# Editing a nanobody against an Arm DNA-binding domain-containing protein

The target is an Arm DNA-binding domain-containing protein from Pseudomonadota, and the sequence used here may represent just one domain of it. The binder is a 121-residue nanobody.

Target sequence: MLTNLALKALKPEPKPYKKSDGGGLFILVEANGSKLWRFTYRHKGKQKLLSGGRFPQVSLVEARAWREMMKHQLALGLDPSEERRKEAEATSVGEGSSFEDVAREWLEARMLS

Starting binder sequence: QVQLQESGGGLVQAGGSLRLSCAASGRTYTLFSMGWFRQAPGKEREFVAAIKIYDDSTNYADSVKGRFTISRDNAKNTVYLQMNSLKPEDTAVYYCAASTRPNSYFRPNYWGQGTQVTVSS

Here is the predicted structure of the unmutated complex.
């Protein structure tokens, strides 16, 4: 679907846009040039969205593995968004960008509904 | 949400070996990576090794490459650090660490309490 070459060639545009890798995984290209991994899925009839970090810090291979982990949680009957939210609240310190990622997910989820 | 318990630290002669273990419990299905950090007296905590749960790929600090090996037992959510050819400079408290996000093993969000490793000359 995506390749490393294609990912590197993506350029910012006036409006954010996305490119799919299939299976709910896509890269979001923001107007400022940030390339952000996202995973979207449905759970109990609701559309949900997770943040998976930034390209190229998170490689295409790592993002695909992350998608498979999220799908595994879904197969266990768990909601990956709720698991991450509970964890971020429980670990208020430590991971430098974790809180921002959770907050962005909440904002994006509201915009979709 | 995830608890990490280290074991296997102790006193060893230079050139010797030790094997550290770290068992994860709780919401272990949220873990993307596990690994080890260490902190010597008067120094900052530094990365030692990590293993990614999804494919067992590994990363090592340059100072331990070729001497230390990280591995895991996926059935028990346990990681191991085999430390060979130990040097006095390896003396530190070793912390198990875990992360729930991709490519964030340098910034784990769960820590163990640490286990002392002392290498005598």

The site is mostly helical, centring on target residues V61 to T91, with Q57 and V58 in a nearby loop and further helical surface from W106 to R110. Numbering runs sequentially along each chain and follows no antibody scheme.

All structures and changes in binding described here are computed, not measured. Each design is compared with the parent sequence, meaning the best design so far.

## N103->G

The N103->G variant, edited in CDR3, is built from the starting sequence and is predicted to be the stronger binder. The starting nanobody cannot be placed reliably on the target, whereas the variant docks with G103 grazing target Q57, V58 and E62. Glycine may relieve crowding or let the loop bend more readily. The edit is carried forward.

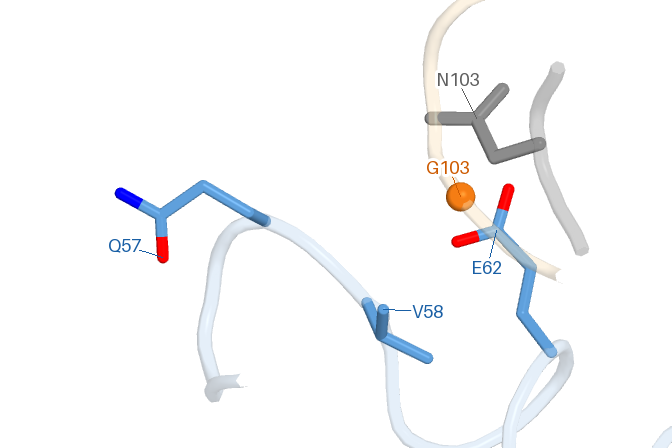
N103->G beside target Q57, V58 and E62, with the old side chain in gray, the new residue in orange and target residues in blue. Throughout, dashed lines are the polar contacts of just the one model drawn; only those that persist from model to model count as bonds in the text.

## L31->V

With L31->V installed in CDR1, the nanobody is expected to be a far superior binder. Both side chains only brush target M69, but the pose shifts. The backbone of binder Y29 gains a hydrogen bond to target Q73, and binder Y54 settles against target E68 and M69. The shorter valine probably helps indirectly, by letting other residues seat better. It joins G103 in the parent sequence.

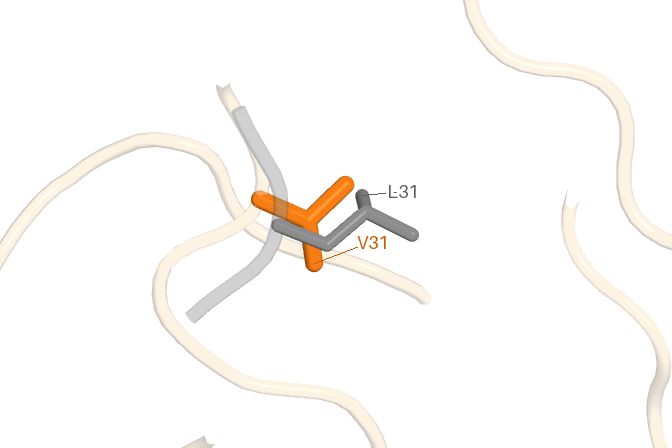
L31->V, with no target residue near enough to be drawn.

## Y54->F

The Y54->F form, edited in CDR2, is predicted to grip the target less tightly. Tyrosine lies across target A65, E68, M69 and H72 and hydrogen-bonds to H72. Phenylalanine, in a shifted pose, merely skims A65. Since the two differ only by a hydroxyl, that bond likely holds the ring in place. Y54 stays.

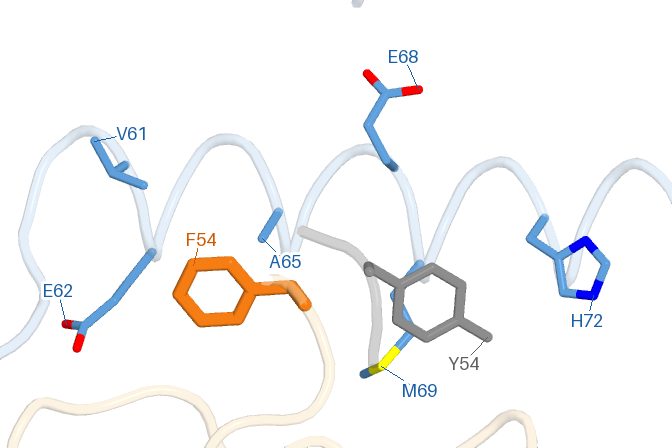
Y54->F with target V61, E62, A65, E68, M69 and H72.

## P102->F

P102->F in CDR3, compared with the parent sequence, produces looser predicted binding. Proline rests on target W66, while phenylalanine also reaches G52 and V58. The pose moves, and binder framework residues F37 and F47 meet target V102 and W106, respectively.

However, binder F32 leaves target E62 and W66, and binder K52 leaves E62 and approaches the like charge of target R110. The larger ring appears to gain new surface at the expense of more valuable contacts. P102 is retained.

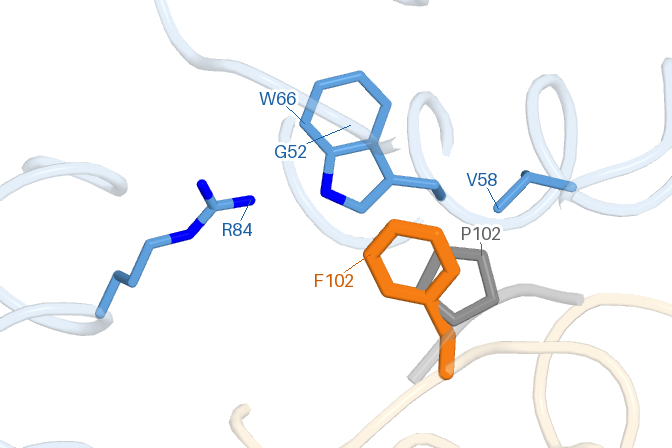
P102->F with target G52, V58, W66 and R84.

## G103->Y

For the G103->Y variant in CDR3, computed binding is much weaker than that of the parent sequence. Tyrosine makes the same glancing contact with target Q57, V58 and E62 as glycine. Binder S104 gains a hydrogen bond to E62, but binder R27 loses its salt bridge to target E87, Y29 its backbone bond to target Q73, and Y54 its contact with target E68.

Asparagine and tyrosine both fare worse than glycine, suggesting that this position needs minimal bulk or a flexible backbone. G103 stays.

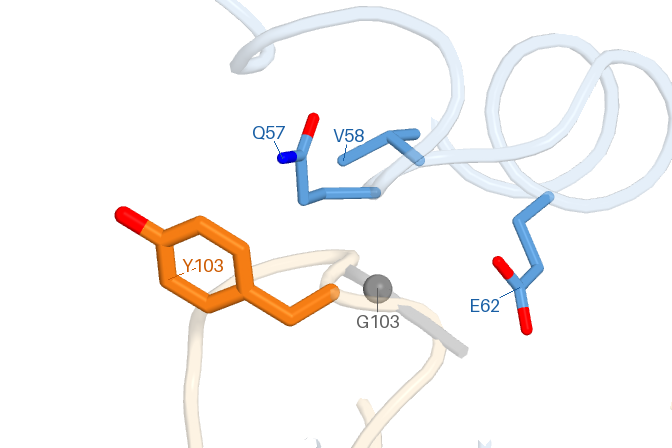
G103->Y with target Q57, V58 and E62.

## T100->E

Built from the parent sequence, the CDR3 variant T100->E is predicted to be by far the weaker binder. Threonine sits against target E87, and with glutamate the model finds no dependable docking arrangement. Repulsion between neighbouring carboxylates is a plausible cause, although the added length may also matter. The edit is dropped.

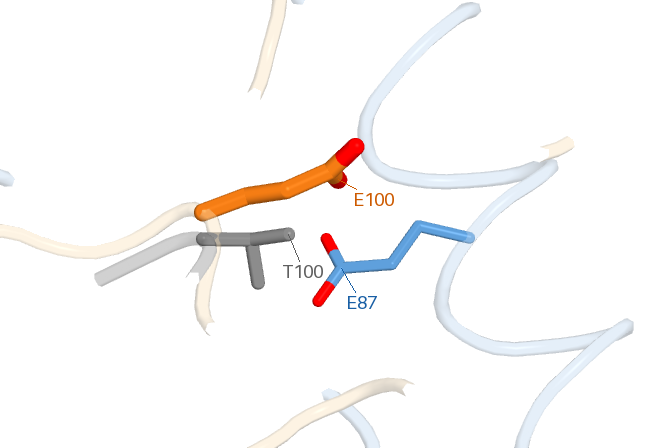
T100->E with target E87.

## F32->Y

With F32->Y in CDR1, the nanobody is expected to be a far inferior binder. Phenylalanine nestles among target E62, A65, W66 and M69, whereas the tyrosine variant has no well-defined placement. This largely nonpolar patch may offer a hydroxyl neither room nor a suitable partner to replace water. F32 is kept.

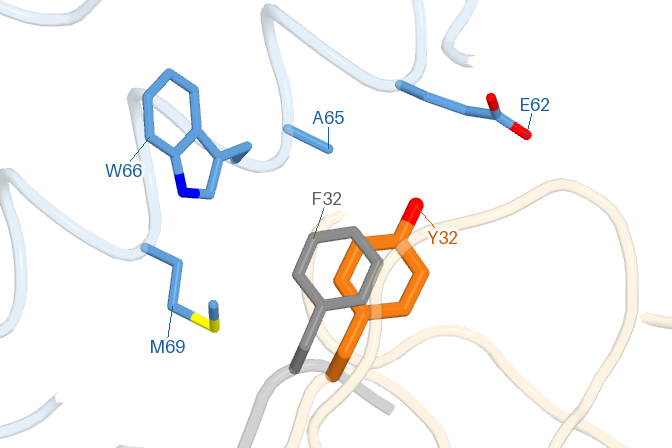
F32->Y with target E62, A65, W66 and M69.

## Y110->F

The Y110->F form, edited in CDR3, is predicted to grip much less tightly. Either ring leans on target E87, but only tyrosine hydrogen-bonds to it. Binder R101 now forms a salt bridge with E87, while binder R27 loses its own. The Y29 backbone bond to target Q73 and binder K52's packing against target E62 also disappear. The hydroxyl may therefore help organize the wider interface. Y110 remains.

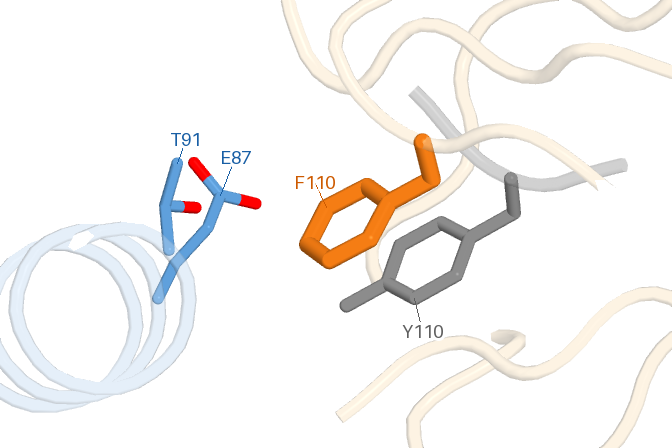
Y110->F with target E87 and T91.

## K52->I

K52->I in CDR2 produces tighter predicted binding than the parent sequence. Lysine lies against target E62 and forms a salt bridge with it, whereas isoleucine only lightly contacts E62 and A65 in an altered pose.

These contacts do not explain the gain. One possibility is that the salt bridge fails to repay the cost of stripping water from lysine and immobilizing it. The parent sequence now carries V31, I52 and G103.

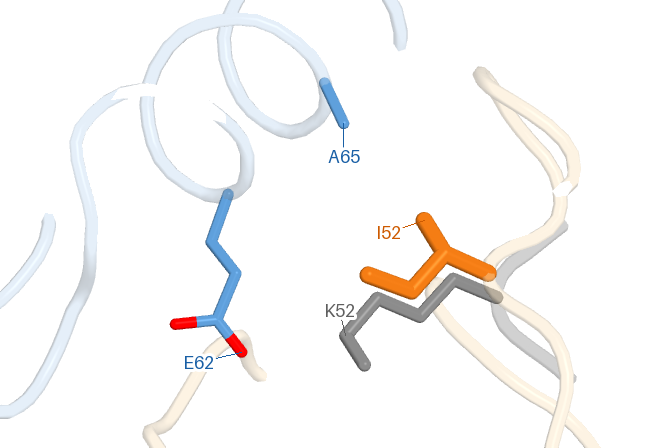
K52->I with target E62 and A65.

## R107->D

The modelled binding of the CDR3 variant R107->D is on par with that of the parent sequence. The pose shifts, but neither residue keeps a lasting contact with the target, which may be why even a charge reversal matters little. The edit is not adopted.

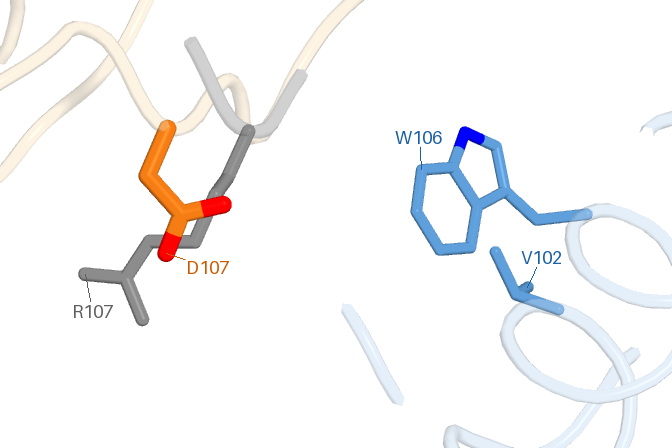
R107->D with target V102 and W106.

## S104->N

The S104->N variant, also in CDR3, is predicted to be neither stronger nor weaker. Both residues rest against target Q57 and share a backbone-to-backbone hydrogen bond with it, an interaction that needs no particular side chain. The pose changes and binder R101 nears the positively charged target R84, with no evident net cost. S104 stays.

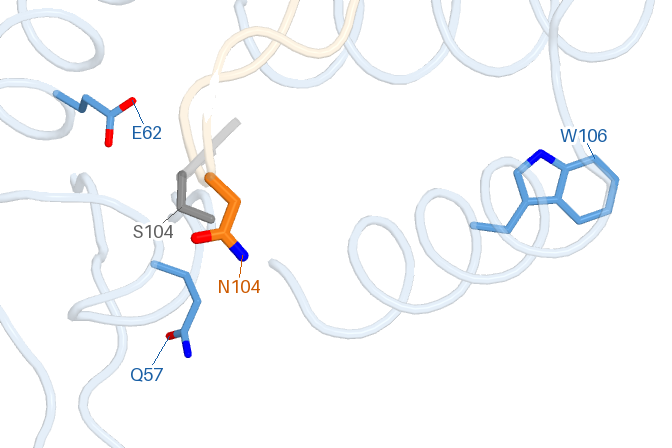
S104->N with target Q57, E62 and W106.

## Y105->S

With Y105->S in CDR3, the nanobody is expected to be an equivalent binder. Tyrosine lies against target R110, while serine makes no persistent contact and the pose adjusts. The ring's contact apparently contributes little on balance. The parent sequence is unchanged.

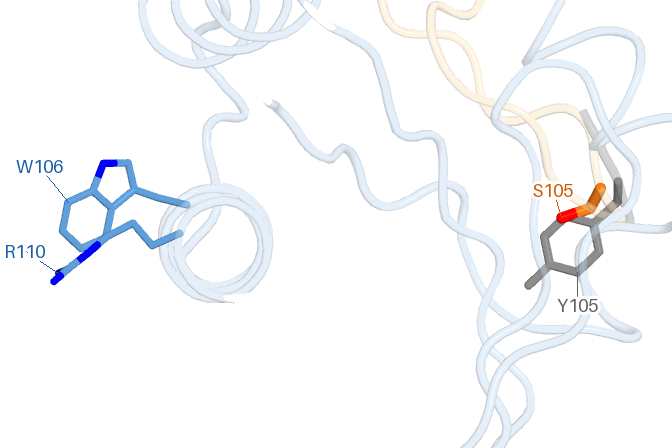
Y105->S with target W106 and R110.

## Y105->D

The Y105->D form is predicted to grip about as tightly as the parent sequence. Aspartate could in principle pair with target R110, but the pose shifts and no stable interaction replaces the tyrosine contact. The edit is set aside.

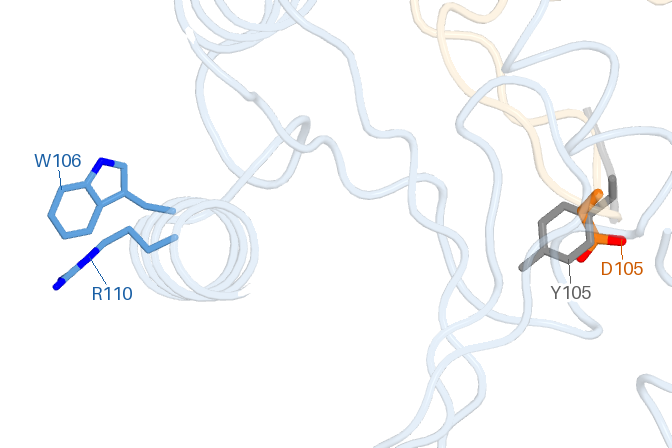
Y105->D with target W106 and R110.

## Y105->R

Y105->R produces equivalent computed binding. Again the pose moves, and the new side chain gives up target R110 without finding another regular partner. Aromatic, small polar, acidic and basic residues all perform similarly, suggesting a permissive position at the rim of the interface. Y105 is kept.

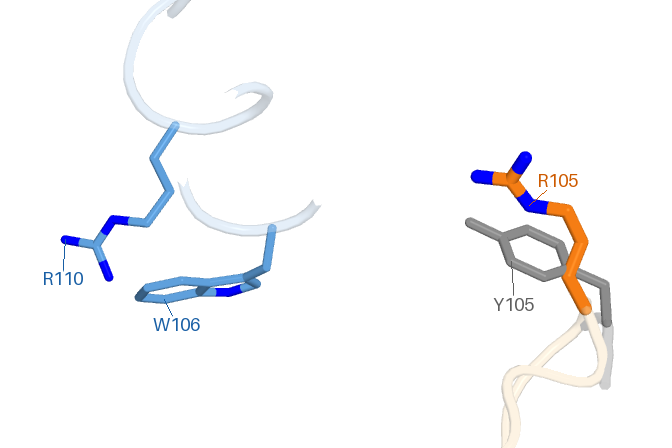
Y105->R with target W106 and R110.

## Y29->R

Predicted binding of the CDR1 variant Y29->R is weaker than that of the parent sequence. Tyrosine fits against target Q73, L76, L78 and E83 and hydrogen-bonds to E83. In a shifted pose, arginine keeps the backbone bond to Q73 and the L78 contact, and forms a salt bridge with E83. That charge pair seemingly cannot replace the ring's broader packing. Y29 stays.

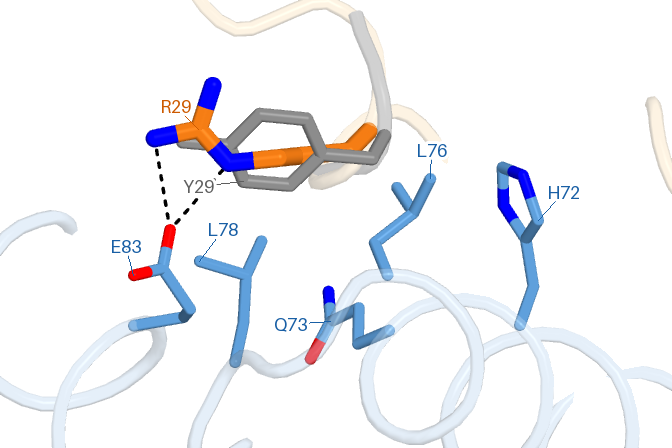
Y29->R with target H72, Q73, L76, L78 and E83.

## N109->Q

The N109->Q variant in CDR3 is expected to bind neither more nor less strongly. Both amides just graze target T91, so the extra length apparently finds little to engage. Binder R101 approaches the like-charged target R84 without a noticeable penalty. The edit is not carried forward.

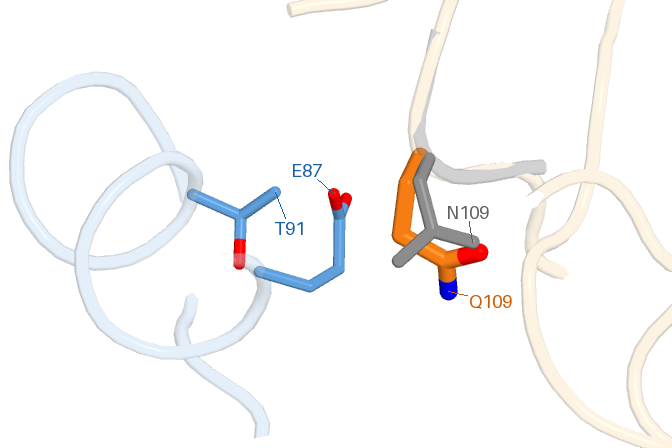
N109->Q with target E87 and T91.

## The resulting design

The best design combines L31->V, K52->I and N103->G. It is predicted to bind far better than the starting nanobody, and its interface is modelled with confidence.

Final binder sequence: QVQLQESGGGLVQAGGSLRLSCAASGRTYTVFSMGWFRQAPGKEREFVAAIIIYDDSTNYADSVKGRFTISRDNAKNTVYLQMNSLKPEDTAVYYCAASTRPGSYFRPNYWGQGTQVTVSS

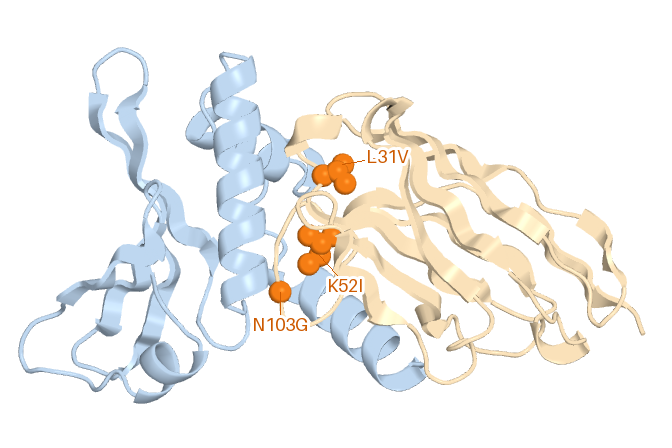
The final complex, with the target in pale blue, the binder in pale orange and side chains that differ from the start as orange spheres.

## What this target wants from a binder

The predictions favor aromatic side chains along the helical face, with hydroxyls matched to their surroundings. Binder position 32 prefers phenylalanine against target A65, W66 and M69. Positions 29, 54 and 110 prefer tyrosine, which combines packing with hydrogen bonds to target E83, H72 and E87, respectively. Binder R27, though never varied, adds salt bridges to E83 and E87.

Around these anchors, the models favor compact residues: valine at 31, isoleucine at 52, threonine at 100, proline at 102 and glycine at 103. In the final complex, the G103 backbone bonds to target E62 and the S104 backbone to target Q57. Binder positions 104, 105, 107 and 109 tolerate the substitutions tried.

The predictions argue against bulky rings at 102 or 103, glutamate at 100 beside target E87, adding a hydroxyl at 32, and removing one at 54 or 110. They also caution against choosing a residue for its salt bridge alone, since lysine at 52 and arginine at 29 each form one and are still outperformed by an uncharged side chain.